Engineer: The target is a reverse transcriptase Ty1/copia-type domain-containing protein from Pentapetalae.

Target sequence: MVEEGMCGKHRQPKIRRWDILSQLHREFAMTDLRHLSFFLGISVTTLPGGLFLSQEKYALDIISCARMDQCNPVATPVDFNTKLSATAGPKVQDPTLYRSLAGALQYLTFTRPDISYAVQQICLFMHNPREPHLHALKRIIRYIRGTAHLGLHLHRSSSHSLMAYTDADWGGCPDTR

Starting minibinder: MKYKVKIEFITPNGNVVIEFDKEADDIDELLKAAEKHLKSSGFFSELSIILIKFLIKYLFNSS

Co-folded model of the target and the binder:
Amino acid sequence: MVEEGMCGKHRQPKIRRWDILSQLHREFAMTDLRHLSFFLGISVTTLPGGLFLSQEKYALDIISCARMDQCNPVATPVDFNTKLSATAGPKVQDPTLYRSLAGALQYLTFTRPDISYAVQQICLFMHNPREPHLHALKRIIRYIRGTAHLGLHLHRSSSHSLMAYTDADWGGCPDTR
Amino acid sequence: MKYKVKIEFITPNGNVVIEFDKEADDIDELLKAAEKHLKSSGFFSELSIILIKFLIKYLFNSS
């Protein structure tokens, strides 16, 4: 059970893709890193030759709102043996909590590409969430509990490599062309 | 100018690494290349790509 007011008290805009993109384009063109930290909860750390972007505090806040501070972590954000159905299982008791957590997880994907697929899947059911959907959402949070410190590294590269590649398996989120 | 960029996410389950060189006359050509690589990877939302492009520009402004 999430306490009223912890998650979702921060302004989480209704997701209209165009409105958010317009706001970020204005902010991107006219702002510095402090605005990104304030609005998106992103911490930008300067490292030798690069930047490290993370949302550790934001991730911990999500865990706390879900009342999962004491959960057992899991190694992957999805269970490969489970397919989600729109109609299977009882409806969740608190769909407002489901939507709040799913929305917060969407903003965590700014610095966590490893959960992007998993979050996309659970967001499909925001309108009428069921218990299997909540279980999948909670698995994402259990994964974050063990990985809250992770983020994106952005470098001026000293490498001679020229091509993009992916060697991670986060539950079947393949590159699409 | 020569630009060398690496975008990296390291996890216990593996890594996402996007690394490339780009010889370009201005930073905007670099940002277009970065956007292409990020989109084709399938891991990044449009909002994440906007953020990453901003930070690439920030990172190279001192060059």
């Amino acid at each position: 059970m999430v306490e009223e007011g912890m998650c979702g008290k921060h302004r989480q805009p209704k997701i209209r893709r165009w409105d958010i993109l317009s706001q970020l384009h204005r902010e991107f063109a006219m702002t510095d890193l402090r605005h990104l930290s304030f609005f998106l909860g992103i911490s930008v750390t300067t490292l030798p030759g690069g930047l490290f972007l993370s949302q550790e505090k934001y991730a911990l806040d999500i865990i706390s709102c879900a009342r999962m501070d004491q959960c057992n972590p899991v190694a992957t954000p999805v269970d490969f043996n489970t397919k989600l159905s729109a109609t299977a299982g009882p409806k969740v008791q608190d769909p407002t909590l489901y939507r709040s957590l799913a929305g917060a997880l969407q903003y965590l994907t700014f610095t966590r590409p490893d959960i992007s697929y998993a979050v996309q899947q659970i967001c499909l059911f925001m309108h009428n969430p069921r218990e299997p959907h909540l279980h999948a959402l909670k698995r994402i949070i259990r994964y974050i509990r063990g990985t809250a410190h992770l983020g994106l590294h952005l470098h001026r590269s000293s490498s001679h490599s020229l091509m993009a590649y992916t060697d991670a398996d986060w539950g079947g989120c393949p590159d699409t062309r | 100018m020569k630009y060398k960029v690496k975008i990296e996410f390291i996890t216990p389950n593996g890594n996402v690494v996007i690394e490339f060189d780009k010889e370009a006359d201005d930073i905007d050509e670099l940002l277009k290349a970065a956007e292409k690589h990020l989109k084709s990877s399938g891991f990044f939302s449009e909002l994440s790509i906007i953020l990453i492009k901003f930070l690439i520009k920030y990172l190279f402004n001192s060059s």

Analyst: Every structure and binding effect here is computed rather than measured.

Engineer: With the starting binder as our reference, consider mutating it at E8→Q and I18→N. Does that raise, lower or preserve predicted binding?

Analyst: Lowers it, so the reference stays. Q8, in the binder's first strand, keeps its backbone hydrogen bond to target H153, but binder K6 loses its packing on target H155, and binder N13 its bond to target A75. Position 18, in the second strand, has no steady target contact either way, though replacing a hydrophobic side chain there might weaken the binder's fold.

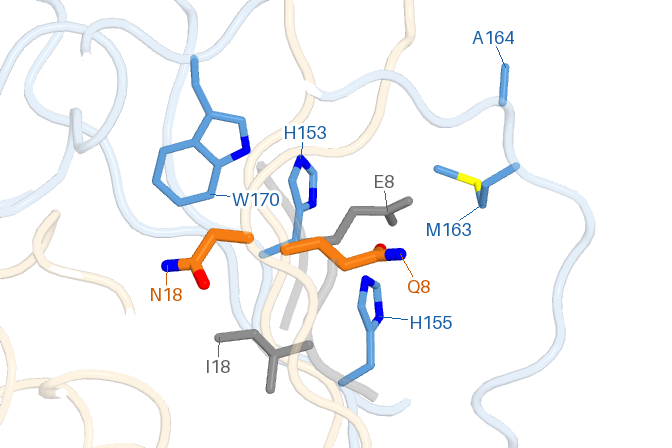
E8→Q and I18→N with target H153, H155 and W170, showing old side chains in gray, new ones in orange and target residues in blue. These views use one predicted model apiece and draw its polar contacts as dashes; the text follows the consensus of the predictions, so the two can differ.

Engineer: Compare the V5→P, S40→N, Y58→R candidate with the reference. Which is predicted to bind more tightly?

Analyst: The reference, by a wide margin. The pose shifts, although R58, in the binder's second helix, still rests on target L33. N40 stays off the target. Position 5 only grazes it, but proline lacks a backbone NH and could distort the first strand, which pairs with the target. A charge against leucine is another possible cost.

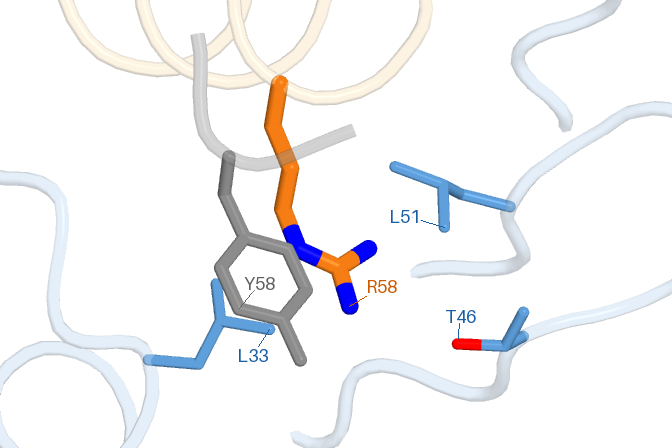
Y58→R with target L33, T46 and L51.

Engineer: Tell me if L47→E with S48→N compromises binding.

Analyst: No, predicted binding is intact, with no gain to carry forward. In the binder's second helix, position 47 trades hydrophobic contact with target I20 and L21 for a salt bridge to target R17, while staying against F110. Binder N48 keeps the hydrogen bond to target T109's backbone. The salt bridge may offset the lost packing.

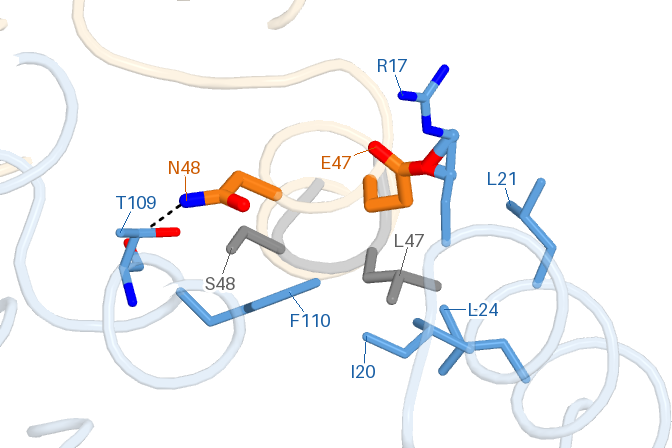
L47→E and S48→N with target R17, L21, T109 and F110.

Engineer: Does combining L47→N, L55→F and K57→R sacrifice binding strength?

Analyst: No, predicted strength improves, and this becomes the reference. Binder L55 lay against target L33, L51 and L53. The larger phenylalanine gives up L33, keeps the others and reaches target F28, L36 and V44, plausibly filling this hydrophobic patch better. Binder N47 hydrogen-bonds to target T109 and the Q106 backbone, while R57 makes no lasting contact. The gain belongs to the set, since no mutation is isolated.

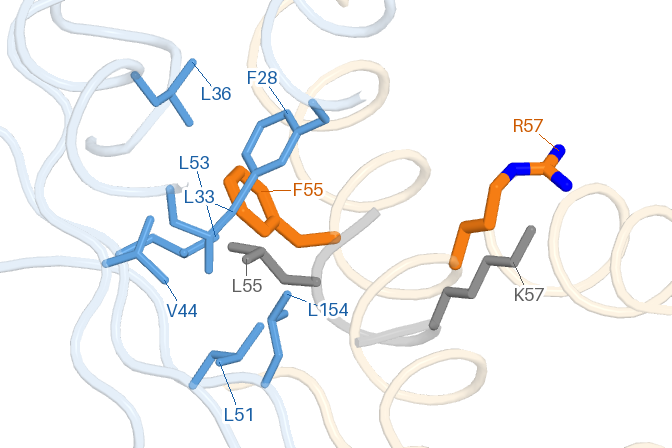
L55→F and K57→R with target F28, L36, V44, L51 and L53.

Engineer: Consider F9→V, N15→I and S41→T. Is binding expected to rise, fall or hold?

Analyst: To fall sharply, with no reliable placement of the binder. In the reference, F9 extends from the first strand to target P113, D114, L152 and their neighbors, and valine is probably too short to span them. Binder N15 hydrogen-bonds through its backbone to target T166, and binder S41 touches target Y165, so those mutations could also contribute.

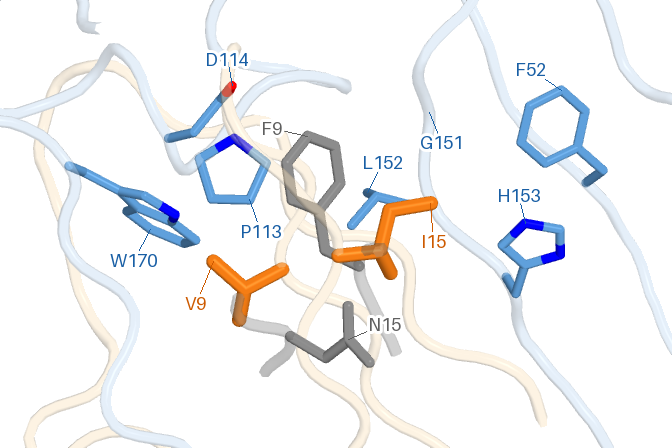
F9→V and N15→I laid onto the reference pose, with target P113, D114 and L152.

Engineer: Compare the K2→R, I10→P candidate with the reference. Which has the stronger modelled binding?

Analyst: The candidate, which becomes the reference. Binder I10 only brushed target L150 and H153, whereas P10 settles against L150. R2 just reaches target S159. As the pose shifts, binder I7, E8 and T11 gain packing on target L152, H155 and D114 respectively, while binder F9 gives up some contacts. Proline may suit the end of this strand by stiffening the entry into the loop, though its effect can't be separated from arginine's.

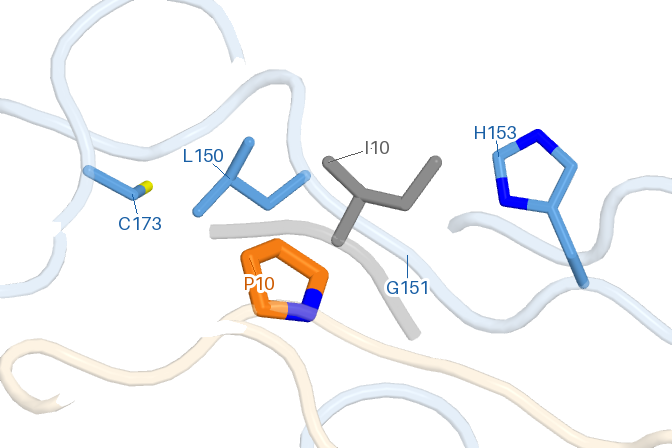
I10→P with target L150, G151 and H153.

Engineer: Tell me if E8→K with L51→M compromises binding.

Analyst: Yes, predicted binding is badly compromised. Binder E8 paired with target H153's backbone and hydrogen-bonded to H155. K8 instead pairs with target A164, suggesting that the charge reversal may displace the strand. In the second helix, binder M51 keeps target F110 but loses the contact leucine made with I42. The reference stands.

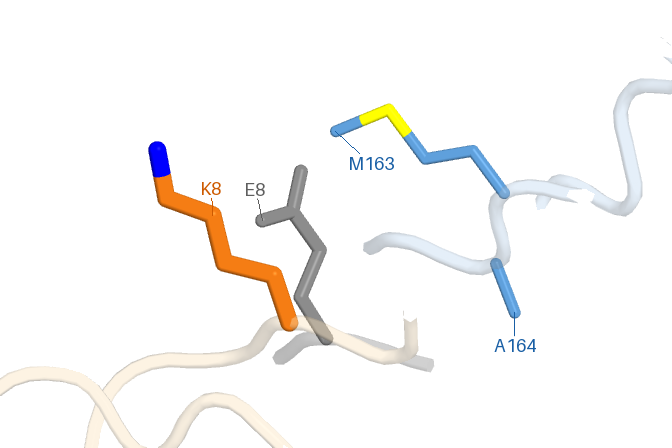
E8→K with target M163 and A164, the old binder laid onto the new pose.

Engineer: Do K6→R, A34→L and F54→I sacrifice binding strength?

Analyst: No, predicted strength is preserved, so the reference stays. Binder R6 retains the backbone bond and packing with target H155, and L34, in the first helix, is off the interface. Position 54, in the second helix, moves from target L24 to H25 and L36. Binder E8 loses its hydrogen bond to target H155, so that bond appears dispensable.

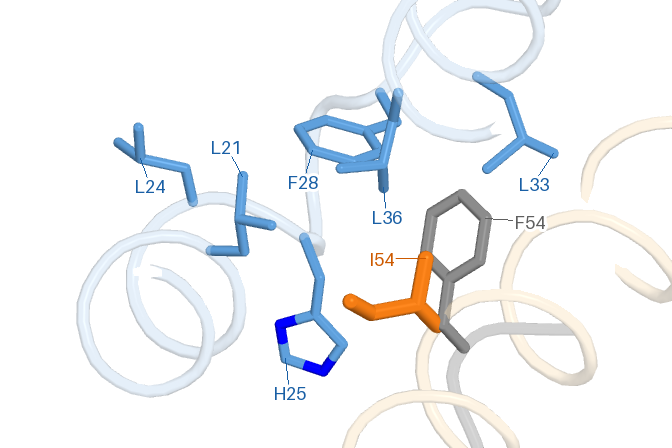
F54→I with target L24, H25 and L36.

Engineer: Consider P12→E with S48→Q. What happens to predicted binding?

Analyst: It drops. Binder P12, in the loop after the first strand, sits against target T76 and Y143. Glutamate keeps T76 but exchanges Y143 for P77. Binder Q48 adds packing on target T109 and F110 and a hydrogen bond to the T109 backbone. Losing proline's rigidity may outweigh those additions, or the longer glutamine may itself nudge the helix unfavorably.

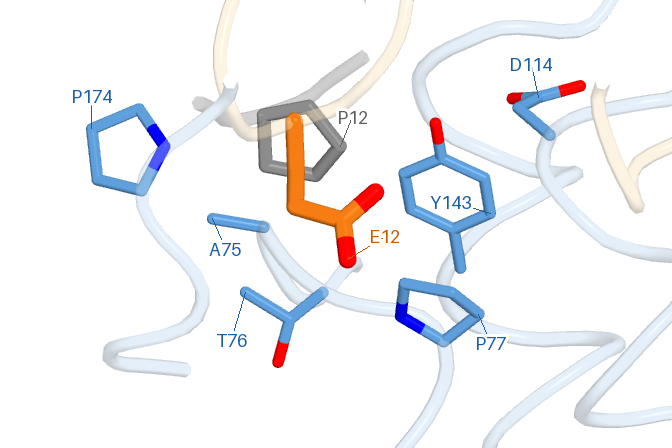
P12→E with target T76, P77 and Y143.

Engineer: Compare the V5→T, S48→Q, F54→I candidate with the reference. Which should bind more tightly?

Analyst: The reference is predicted to, by far. Binder T5 skims target H155, as valine did. Q48 again engages target T109 and F110, while binder N47 loses F110, and I54 moves from target L24 to H25. Since F54→I was tolerated earlier, suspicion falls on the other mutations or the combination, but the contacts don't explain so large a loss.

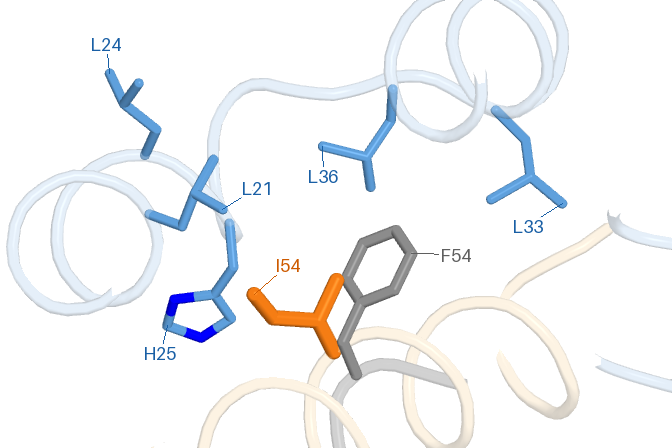
F54→I with target L24, H25 and L36.

Engineer: Tell me if K4→L with I7→T compromises binding.

Analyst: Yes, in the prediction it does. Both lie in the binder's first strand. L4 keeps the backbone bond to target S157 but loses lysine's packing there. T7 still touches target L152 but no longer L154, and binder E8 loses its packing on target H153 and H155. A smaller, polar side chain probably covers those target leucines less well.

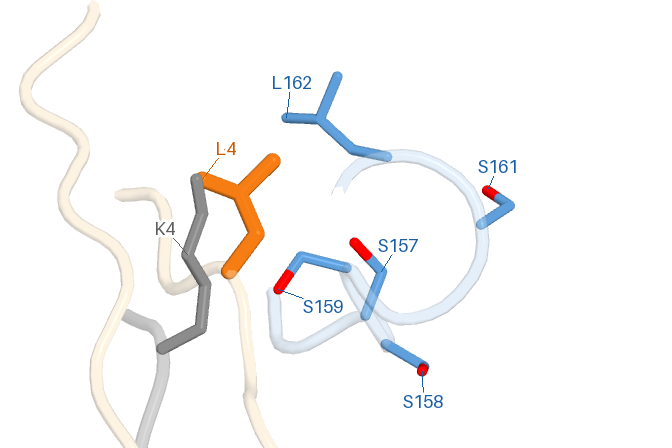
K4→L with target S157, S159 and S161.

Engineer: Do F43→I, F54→M and F60→W sacrifice binding strength?

Analyst: Yes, a great deal of predicted strength is lost. Binder F43, in the loop before the second helix, lies on target P113 and hydrogen-bonds through its backbone to S116. Isoleucine hardly reaches either. W60 loses phenylalanine's contact with target R156, while M54 keeps target L24 and adds L36. Weakened contacts at both ends of the helix are a plausible cause.

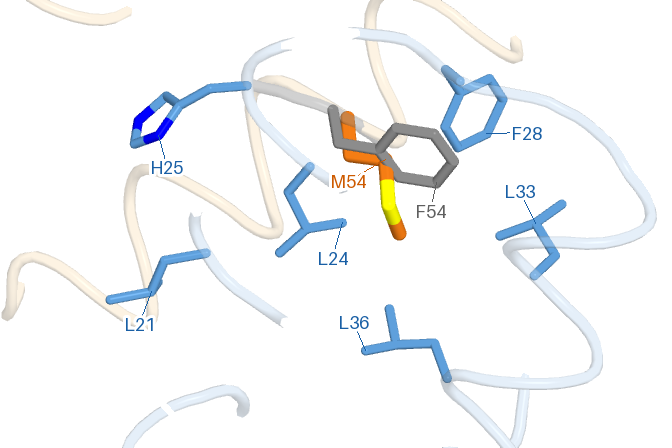
F54→M with target L24, F28 and L36.

Engineer: Consider K4→R, F44→Y and F55→Y. Do they raise, lower or preserve predicted binding?

Analyst: They lower it greatly, leaving no dependable pose. Binder F55 nestles among target L36, V44, L51, L53 and L154, where a tyrosine hydroxyl could struggle to find a partner. Binder F44, against target P113, may face the same problem. K4→R keeps the charge beside target S157, but I can't rule it out.

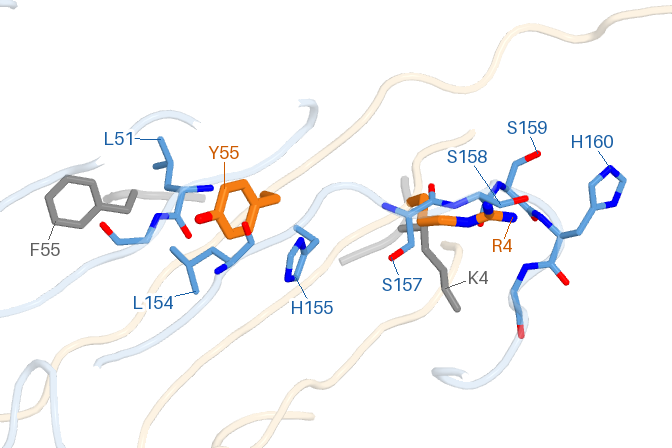
F55→Y and K4→R laid onto the reference pose, with target L51, L154 and S157.

Engineer: Compare the K4→D, I7→R, I50→F candidate with the reference. Which do the predictions favor?

Analyst: The reference. The candidate binds in a different modelled pose, with D4 no longer holding target S157 and R7 away from target L152 and L154. Arginine is likely a poor match for those leucines. Binder F50, in the second helix, does reach target L21, L24 and F28, where isoleucine only grazed L21, but that apparently can't compensate.

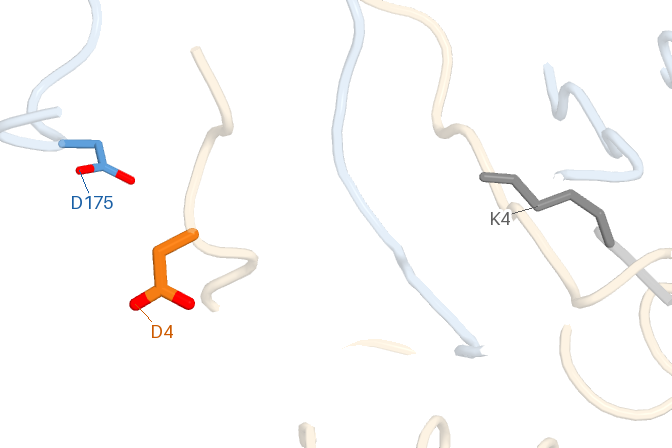
K4→D with target D175, the old binder laid onto the new pose.

Engineer: Tell me if K6→R with D25→K compromises binding.

Analyst: No, predicted binding is intact, though no better, so the reference stays. Binder R6 keeps the backbone bond to target H155, although R6 and E8 both lose packing there. Position 25 is in a binder loop without steady target contact. Backbone pairing seems to matter more at position 6 than the choice between lysine and arginine.

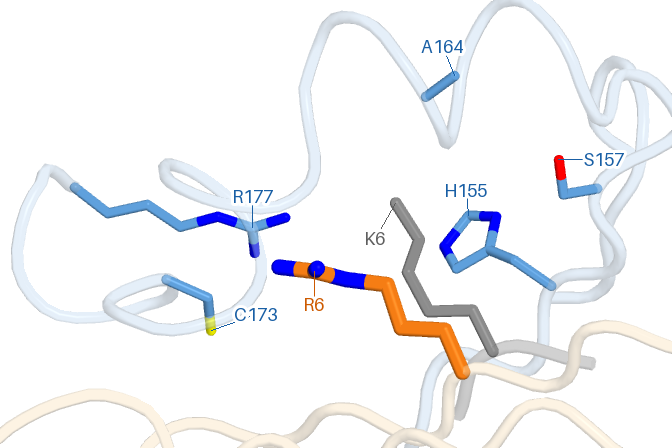
K6→R with target H155, S157 and A164.

Engineer: Does L51→N with L59→Q sacrifice binding strength?

Analyst: Yes, predicted strength falls steeply, and no convincing pose emerges. Binder L51 contacts target I42 and F110. Binder L59 fits against target G50, L51 and L154 through R156, and its backbone hydrogen-bonds to R156. Polar amides at both positions probably spoil the helix's hydrophobic face, since burying them sheds water with little in return.

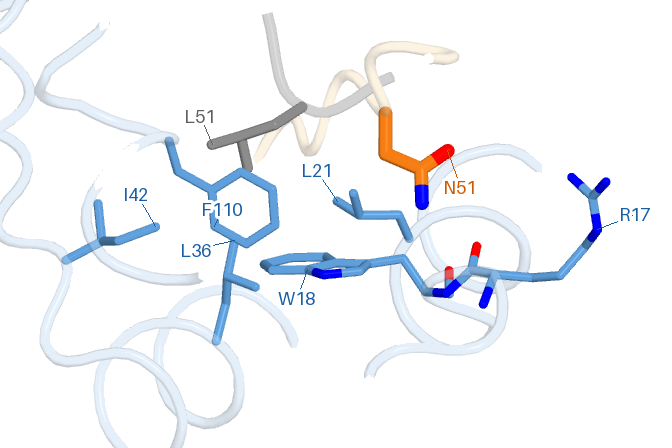
L51→N laid onto the reference pose, with target L36, I42 and F110.

Engineer: Consider I7→V with F54→I. Does predicted binding rise, fall or hold?

Analyst: It holds, and the reference stays. Binder V7 still contacts both target L152 and L154, unlike the similarly sized threonine, which suggests that hydrophobic character matters more here than length. Binder I54 again trades target L24 for H25, so an aromatic ring seems unnecessary at that position.

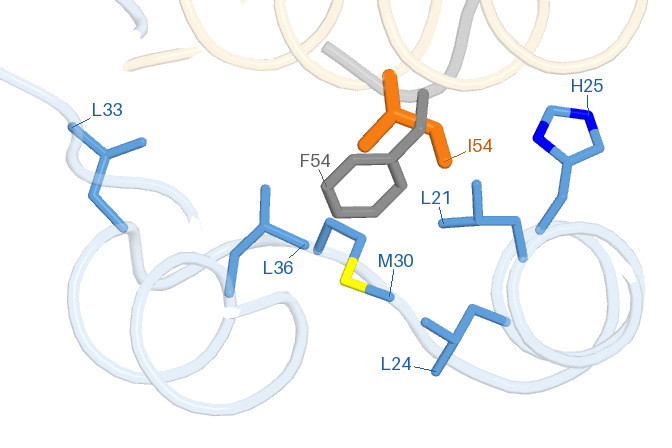
F54→I with target L24, H25 and M30.

Engineer: Compare the N47→W, Y58→I candidate with the reference. Which is predicted to bind more tightly?

Analyst: Neither; they look equivalent. Binder W47 keeps target F110 and adds S22. Binder I58 loses target L33 and only brushes L51. A gain could be masking a loss, or both positions may simply be permissive.

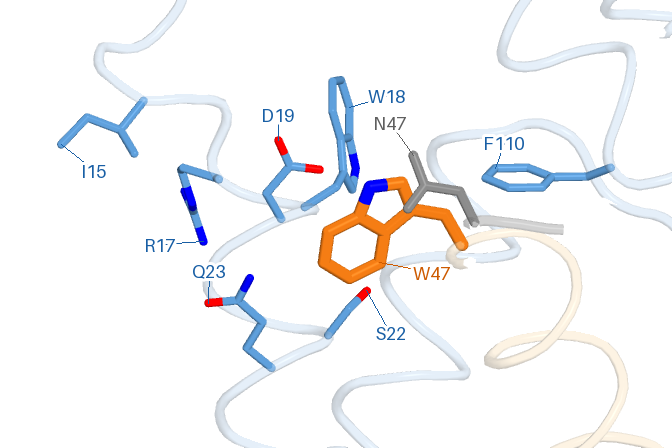
N47→W with target R17, S22 and F110.

Engineer: Which design comes out best overall?

Analyst: The current reference, carrying K2→R, I10→P, L47→N, L55→F and K57→R. It has a confidently modelled interface and is predicted to bind far better than the starting binder.

Final sequence: MRYKVKIEFPTPNGNVVIEFDKEADDIDELLKAAEKHLKSSGFFSENSIILIKFFIRYLFNSS

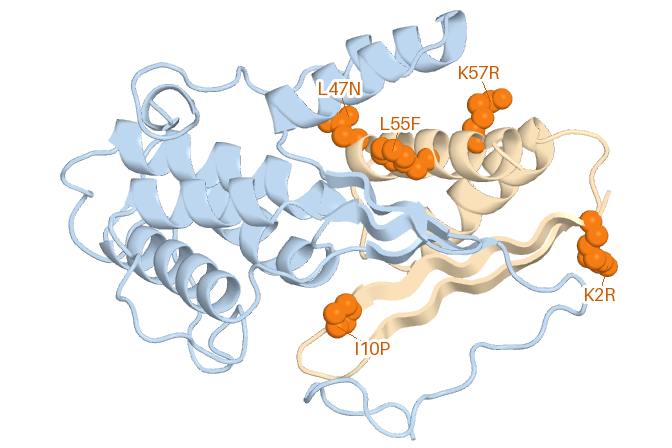
The final complex, with the target pale blue, the binder pale orange and side chains that differ from the start as orange spheres.

Engineer: What does this target want from a binder?

Analyst: The predictions favor a paired strand beside a hydrophobic helix. Binder positions 4, 6 and 8 make backbone bonds to target S157, H155 and H153. The favored side chains are lysine at 4, lysine or arginine at 6 and glutamate at 8. Isoleucine or valine at 7 covers target L152 and L154, phenylalanine at 9 meets target P113 and D114, and prolines at 10 and 12 rest on target L150 and Y143.

Binder F43 and F44 also lean on target P113. Along the helix, the predictions favor leucine at 51 and 59, phenylalanine at 55 among the target's leucines and V44, and phenylalanine at 60 against target R156. Position 47 accepts varied chemistry, and 54 and 58 tolerate isoleucine.

They disfavor polar groups at binder positions 7, 51, 55 and 59, smaller side chains at 9 and 43, proline at 5, lysine at 8 and glutamine at 48. Those mutations all came in combinations, so each individual warning remains an inference.